# Fitting an antibody to the charged face of a cupin

How do you bind a surface that water already serves so well? This site, on a cupin domain-containing protein from Pseudomonadota, mixes acidic and basic side chains across strands and loops. A binder that covers them must make up for the water it displaces.

The binder here is an antibody Fv. All structures and effects on binding are a model's predictions, reasonable guesses at best, and none has been measured.

Target sequence: MSEPASTGSTSAPSAAASRTPGAKRAGPGEHLFELATVNHMLGGPDYSSANGSCVEGDRMIVALMRMPVGTGAEPHSHPNEQWIYLLEGACRATIAGKQLEAKAGSLLYIPADAVHAIKVTSDHDVVFFTVKDASHNLFGIKA

Starting Fv: VH: EVQLQQSGPELVQPGASVKISCKTSGYDFTDSPMHWVKQSHGKSLEWIGGIRVRSDETSYKQSFKDKATLTVDKSSSTAYMELNSLTSEDSAVYYCATNGYLYWGQGTLVTVSA VL: DILLTQSPAILSVSPGERVSFSCRASQSIRQFVHWFQQRINGSPRLLIEYASIRLSGIPSRFSGSGSGTDFTLTINSVESEDIADYYCQQDKDGRWTFGSGTKLEIK

The predicted pose of the binder on its target:
Amino acid sequence: MSEPASTGSTSAPSAAASRTPGAKRAGPGEHLFELATVNHMLGGPDYSSANGSCVEGDRMIVALMRMPVGTGAEPHSHPNEQWIYLLEGACRATIAGKQLEAKAGSLLYIPADAVHAIKVTSDHDVVFFTVKDASHNLFGIKA
Amino acid sequence: EVQLQQSGPELVQPGASVKISCKTSGYDFTDSPMHWVKQSHGKSLEWIGGIRVRSDETSYKQSFKDKATLTVDKSSSTAYMELNSLTSEDSAVYYCATNGYLYWGQGTLVTVSA
Amino acid sequence: DILLTQSPAILSVSPGERVSFSCRASQSIRQFVHWFQQRINGSPRLLIEYASIRLSGIPSRFSGSGSGTDFTLTINSVESEDIADYYCQQDKDGRWTFGSGTKLEIK
Repeated sequence: MSEPASTGSTSAPSAAASRTPGAKRAGPGEHLFELATVNHMLGGPDYSSANGSCVEGDRMIVALMRMPVGTGAEPHSHPNEQWIYLLEGACRATIAGKQLEAKAGSLLYIPADAVHAIKVTSDHDVVFFTVKDASHNLFGIKA
Repeated sequence: EVQLQQSGPELVQPGASVKISCKTSGYDFTDSPMHWVKQSHGKSLEWIGGIRVRSDETSYKQSFKDKATLTVDKSSSTAYMELNSLTSEDSAVYYCATNGYLYWGQGTLVTVSA
Repeated sequence: DILLTQSPAILSVSPGERVSFSCRASQSIRQFVHWFQQRINGSPRLLIEYASIRLSGIPSRFSGSGSGTDFTLTINSVESEDIADYYCQQDKDGRWTFGSGTKLEIK
């Protein structure tokens, strides 16, 4: 048995684990991330085909995700506000009961707690960058 | 407005081939795969296969892989399905569909006469 | 392949009645079930996507529910224009399977 060396206690959180399993937590002194190599994880294991990289800061969660052709994200919601910027491909998004067509260059806004779903409609994968506030982890709640 | 306009009805003899067209407008033809569906009289819909327009990559239901050939002509925004070695069992209405399953053509009746 | 079983084959109801259509999958497809209406001589028309999402322009009397293997389309007050065949479809793997359909008749 050994006593771990405790070199100080602070009221501020130290290098905490990510809120989202598999996400990279941005720690002290970390200011640049190479998303292609930082990690690889599912964006919503229970409802979505999205997979890619995720980094969490104190107040924001960001992810670069890919959704394969013919797949999508089932209806789900989350307490986080979310922005989705499409880099490649096209999809039909249903957000709070409204159907929207999005393509490369489109920005989708998902209000907190809004039920939403995505169907990849392009003949190649959708690639998107997404930002959520950190009031919840990356994963949504299946509707 | 998205439109999928299919070629007209076909009356053909057994053993012949037929090529059905699906001309599209109102969207970028390369933006979505084209799917084809068979509906025999009084029966359900049956997926035949799909084609990715940009790559020409095809996927077929196993029962159709020796029956149907899917192609596209990007210059005319037209998808094609050729059915070979026709029998009476091939008599059906055939649909094209795109944007997943949201937009459908009007159907093409193929009748294979004895 | 995933099989979709629809029951009953025919529903015969009076105008204004509530009617429900059943679709059962041979294995879990979570919420990857979509419902179509096909009127006589018409093309399939998407009503419900992902088990429960009603498409724009579809009357509010249509609703869908279910997850896993058991799915239901409901019309809460049938109208004469609802005479049609109704199909469930799945596309979980990007390959499509259709149910056998249920014909709705109005007495």

Binder residues are marked HC (heavy chain) or LC (light chain), and unmarked residues belong to the target. Numbering runs sequentially along each chain. Each mutant is built on the baseline, the best design so far, and compared with it.

## The heavy-chain loops

The first edit is HC P33N, in CDR-H1, where the proline rests against the target's Asp123. Introducing it is predicted to lower binding sharply, and the baseline stands. The mutant cannot be placed reliably on the target, so its contacts are unknown. Proline's rigid ring may help shape this loop.

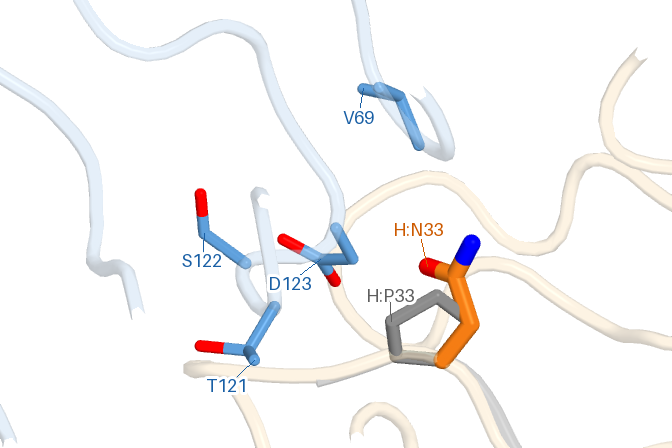
HC P33N overlaid on the earlier pose, with the old side chain gray, the new one orange, and target Val69, Thr121, Ser122 and Asp123 blue. Throughout, dashed lines are the polar contacts of just the one model drawn; the text goes by what most predictions agree on, which may be fewer bonds.

HC P33A/L102Y changes the same proline along with a CDR-H3 leucine that lies against Arg92. This binder is a much weaker predicted hit than the baseline and is dropped. Again no dependable complex emerges, and the loss cannot be assigned to either edit.

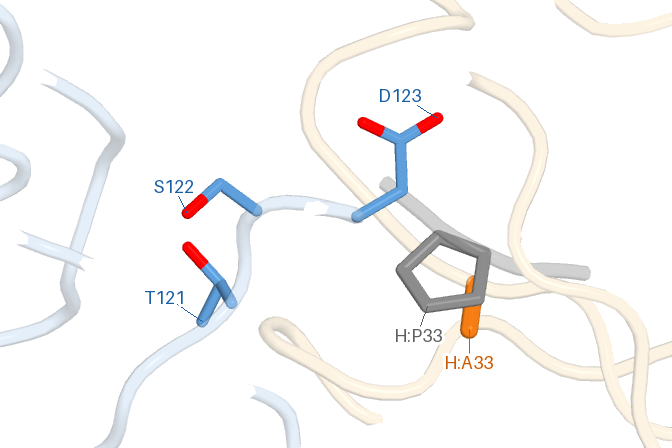
HC P33A overlaid on the earlier pose, near target Thr121, Ser122 and Asp123.

HC Y101R replaces a CDR-H3 tyrosine that leans on Lys119. It is flagged as probably far looser than the baseline in the model and is set aside. Its binding geometry is uncertain, but a positive charge beside Lys119 and Arg92 would plausibly be repelled.

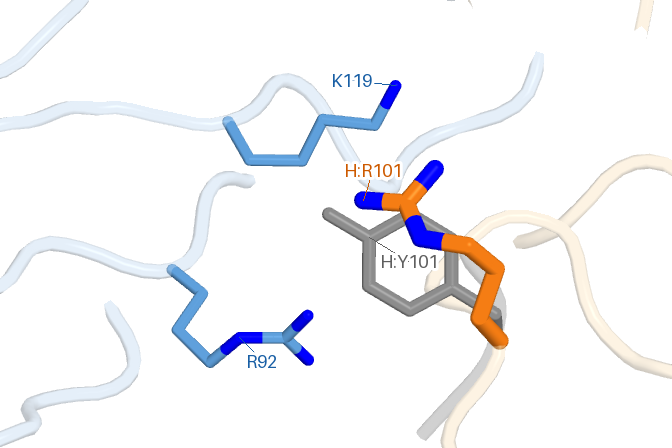
HC Y101R with target Arg92 and Lys119.

HC R52K alters a CDR-H2 arginine that touches Val69 and Asp123. Against the target, this mutant is expected to perform on par with the baseline, which stays. Lysine keeps only the Asp123 contact, while HC Tyr103 gains a hydrogen bond to Glu101. Arginine's particular head group seems dispensable.

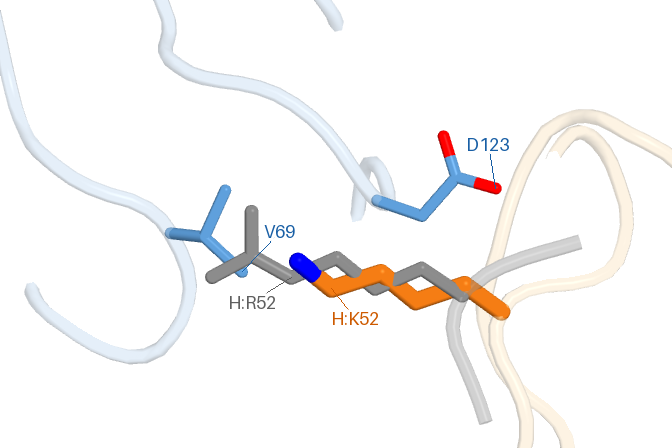
HC R52K with target Val69 and Asp123.

## Around Lys119 and the neighboring strands

LC D91N changes the CDR-L3 aspartate that forms a salt bridge with Lys119. Introducing it is predicted to weaken binding greatly, so the aspartate stays. No trustworthy placement is found. Because asparagine is nearly the same size, the missing charge is the likely cause.

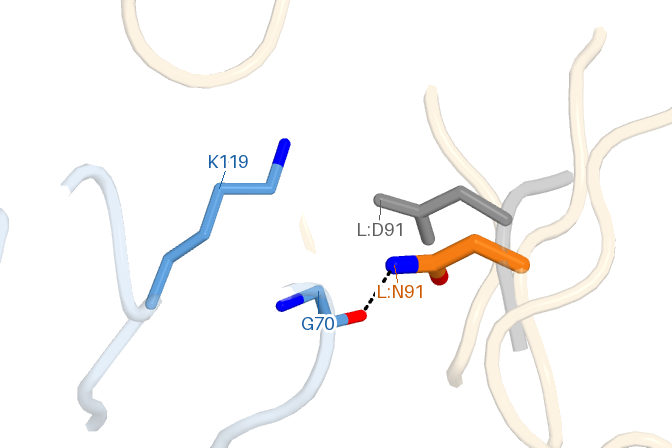
LC D91N with target Gly70 and Lys119.

HC Y101F/LC R54L removes the hydroxyl from the tyrosine on Lys119 and replaces a CDR-L2 arginine that only grazes Gln99. The binder is a comparable hit in the prediction and is not adopted. The phenylalanine has no persistent target contact, but LC Glu49 and LC Tyr50 close in on Lys119, the former with a salt bridge. The backbone of LC Leu54 hydrogen-bonds to Gln99. These gains may offset the lost packing.

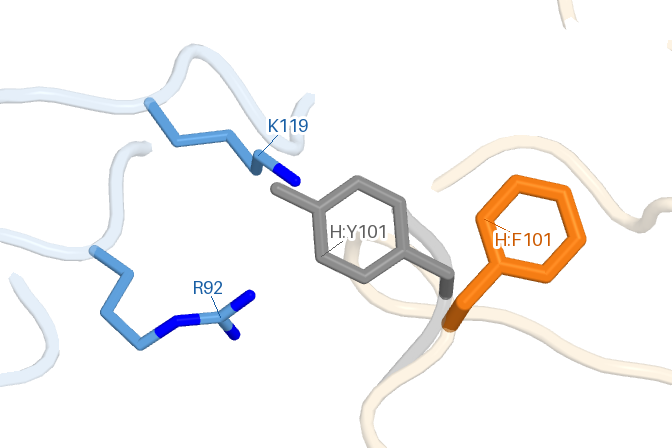
HC Y101F with target Arg92 and Lys119.

LC R54P/L55I changes that same arginine and the adjacent leucine, which sits against Gln99. The modelled binding is probably indistinguishable from the baseline's, and neither edit is kept. Proline makes no lasting contact, isoleucine takes over the leucine's packing, and LC Ser56 also settles against Gln99. One aliphatic side chain apparently serves about as well as the other.

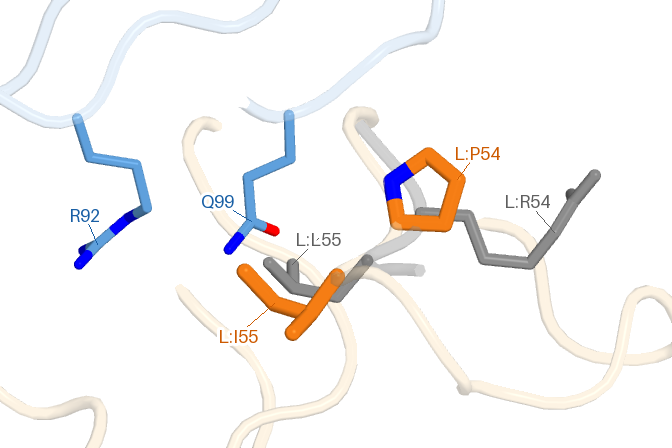
LC R54P/L55I with target Arg92 and Gln99.

LC Y50D replaces a CDR-L2 tyrosine that spans Glu74, Pro75, Ala117 and Ile118 and hydrogen-bonds to the Ile118 backbone. The mutant is predicted to perform far worse than the baseline and is discarded. It yields no reliable complex. Aspartate presumably covers too little of this patch, and it brings a negative charge near Glu74.

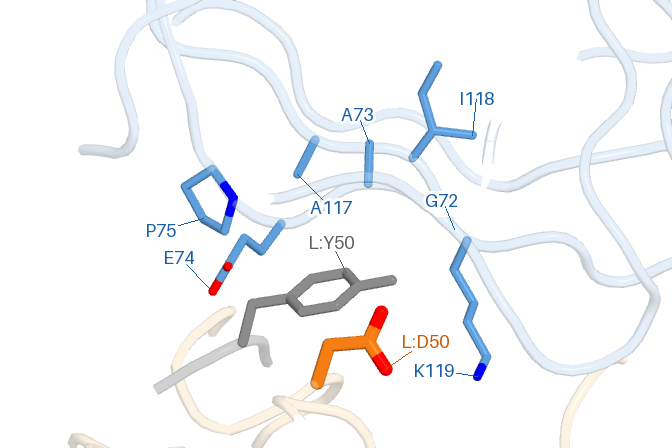
LC Y50D with target Gly72 to Pro75 and Ala117 to Lys119.

HC G100A adds a methyl group to a CDR-H3 glycine that scarcely reaches Lys119. Introducing it is predicted to raise binding, and the mutant becomes the baseline. The alanine now presses on Lys119, as does LC Tyr50, while HC Pro33 picks up Ser122. Lysine has a long hydrocarbon stem beneath its charge, and the methyl probably fills a gap beside it. Alanine may also stiffen the loop.

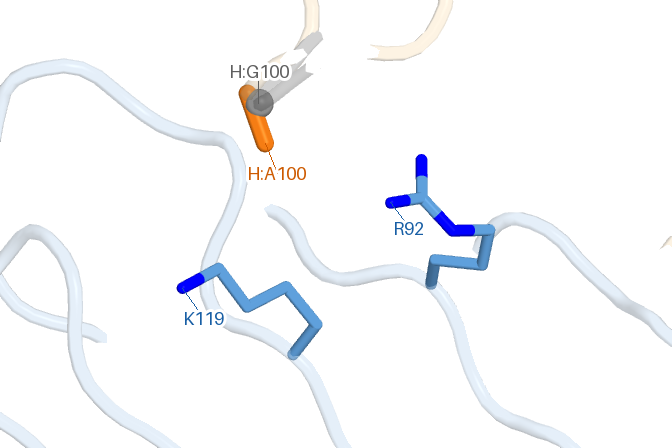
HC G100A with target Arg92 and Lys119.

HC L102Y, now on its own, enlarges the leucine that meets Arg92. This binder is a much weaker computed hit, so leucine remains. The tyrosine touches both Arg92 and Thr121, but HC Asn99 loses a hydrogen bond to Arg92 and HC Pro33 leaves Ser122. LC Gln31 trades a hydrogen bond to Glu74 for one to the Ala143 backbone. The bulky ring seems to disturb its neighbors. That could also account for HC P33A/L102Y, leaving the effect of that alanine unknown.

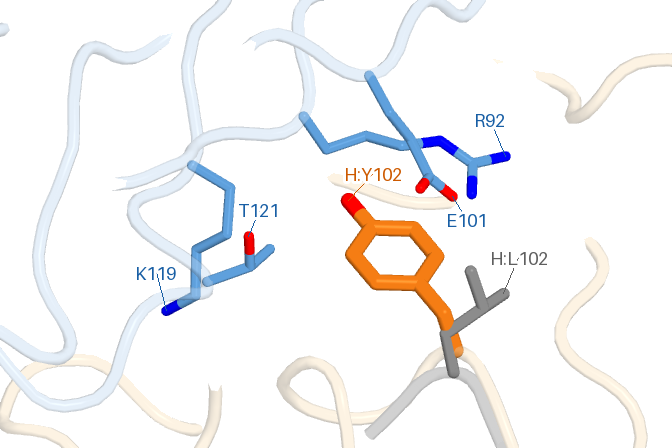
HC L102Y with target Arg92, Glu101, Lys119 and Thr121.

## CDR-H2 and the light-chain loops

HC R52L/LC S52I replaces the arginine on Val69 and Asp123, plus a CDR-L2 serine that just brushes Pro75. The pair is flagged as probably tighter in the model, and both edits join the baseline. HC Leu52 touches Asp123, LC Ile52 packs against Pro75, and LC Gln31 shifts a hydrogen bond from Glu74 to the Ala143 backbone. Covering proline's nonpolar ring is an appealing explanation, though neither edit is tested alone.

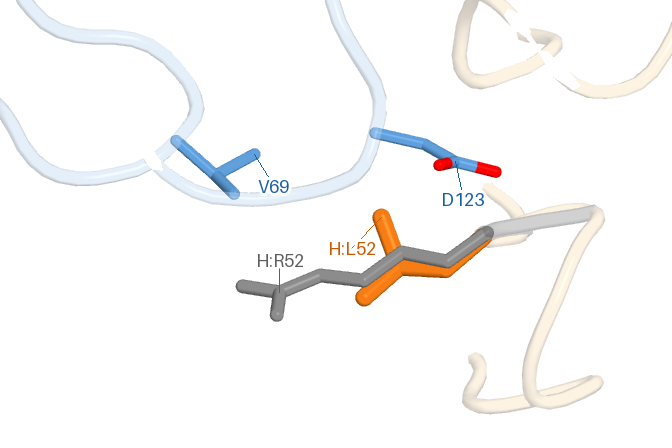
HC R52L with target Val69 and Asp123.

LC L55R puts a charged side chain in place of the leucine beside Gln99. Against the target, it is expected to perform worse than the baseline and is not kept. The arginine touches Gln99 and hydrogen-bonds to it, but sits close to Arg92, and LC Ser56 loses a hydrogen bond to Gln99. Repulsion and the lost bond likely outweigh the new one.

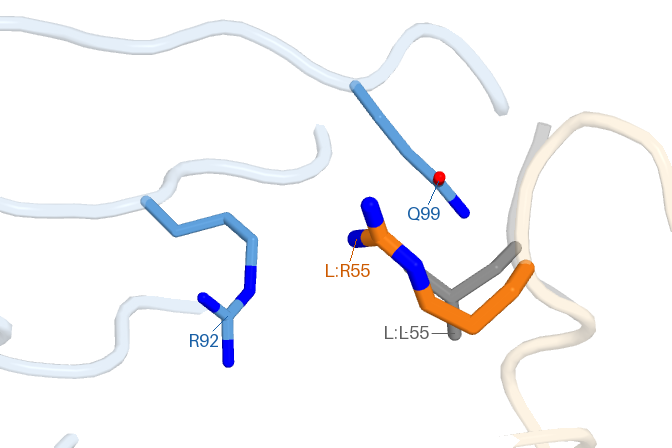
LC L55R with target Arg92 and Gln99.

LC D91N returns on the current baseline, where the aspartate still pairs with Lys119. Introducing it is again predicted to lower binding steeply, and the baseline holds. This time there are contacts to inspect: asparagine merely skims Gly70, HC Tyr101 comes off Lys119, and LC Leu55 comes off Gln99. LC Glu49 forms its own salt bridge to Lys119 without rescuing the mutant, which suggests that the position of the charge matters.

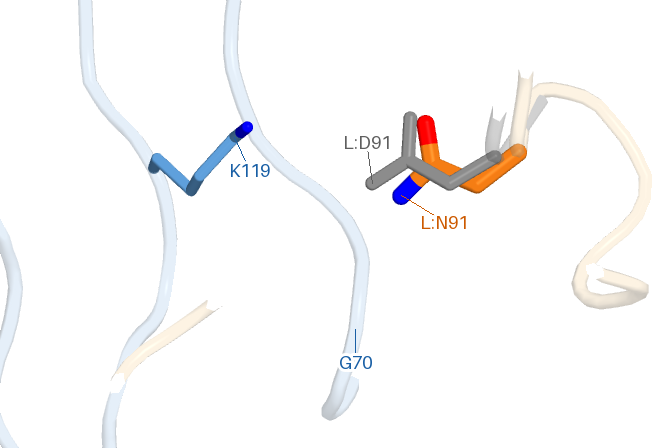
LC D91N with target Gly70 and Lys119.

LC F32N swaps a CDR-L1 phenylalanine lying against Glu74 for a small amide. This binder is a stronger predicted hit and becomes the baseline. Asparagine stays against Glu74 and adds a hydrogen bond to it. LC Arg30 now touches Asp46 and bonds to its backbone. Some packing is lost: HC Arg54 with His124, LC Tyr50 with Ala117, and LC Leu55 with Gln99. The glutamate probably prefers a hydrogen-bond donor to a nonpolar ring.

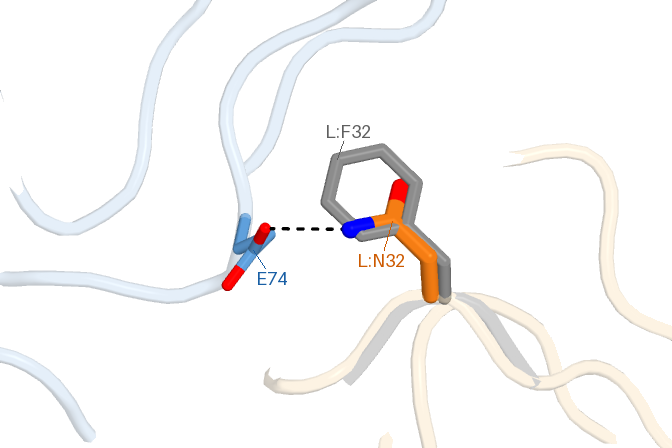
LC F32N with target Glu74.

LC Y50N puts the same amide in place of the tyrosine, which now covers Ala73, Glu74, Pro75 and Lys119. The prediction flags it as probably looser than the baseline, so tyrosine stays. Asparagine reaches only Pro75, although elsewhere HC Leu52 meets Asp123, HC Arg54 meets His124 and LC Leu55 meets Gln99. Since neutral and acidic replacements both fall short, the ring's broad coverage seems to matter.

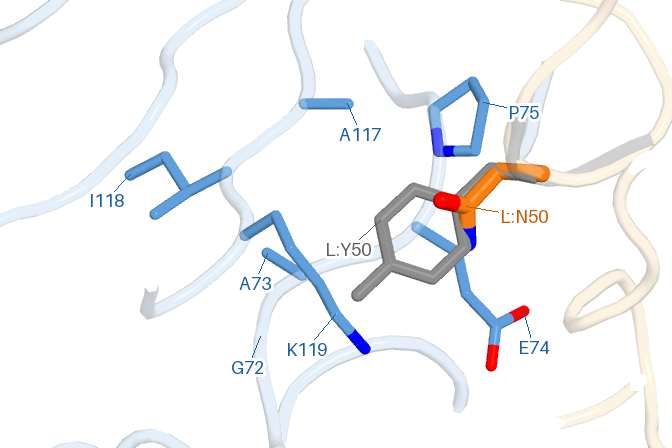
LC Y50N with target Gly72 to Pro75 and Ala117 to Lys119.

## The whole interface

The best design overall carries HC R52L/G100A and LC F32N/S52I. It is predicted to bind far better than the starting Fv, and its interface is modelled with confidence.

Final Fv: VH: EVQLQQSGPELVQPGASVKISCKTSGYDFTDSPMHWVKQSHGKSLEWIGGILVRSDETSYKQSFKDKATLTVDKSSSTAYMELNSLTSEDSAVYYCATNAYLYWGQGTLVTVSA VL: DILLTQSPAILSVSPGERVSFSCRASQSIRQNVHWFQQRINGSPRLLIEYAIIRLSGIPSRFSGSGSGTDFTLTINSVESEDIADYYCQQDKDGRWTFGSGTKLEIK

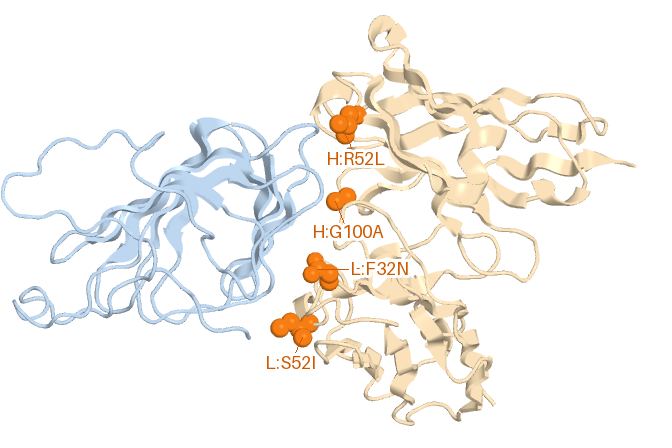
The final complex, with the target pale blue, the binder pale orange and the side chains that differ from the start as orange spheres.

## What this target wants

At Lys119, the predictions favor an acid at LC 91 to meet the charge and alanine at HC 100 to pack alongside. They also favor a broad aromatic at LC 50, reaching across to Glu74 and Pro75. HC 101 accommodates tyrosine or, in a paired edit, phenylalanine.

Glu74 is best served by polar partners: asparagine at LC 32, beside the salt bridge from LC Arg30. Aliphatic side chains suit HC 102 and LC 55, and leucine at HC 52 with isoleucine at LC 52 is favored as a pair. Near Asp123, which is held largely by hydrogen bonds from the HC backbone, proline remains the best-supported choice at HC 33.

The predictions argue against adding positive charge near Arg92 and Lys119, neutralizing LC Asp91, shrinking LC Tyr50 to a small polar residue, or crowding HC 102 with tyrosine.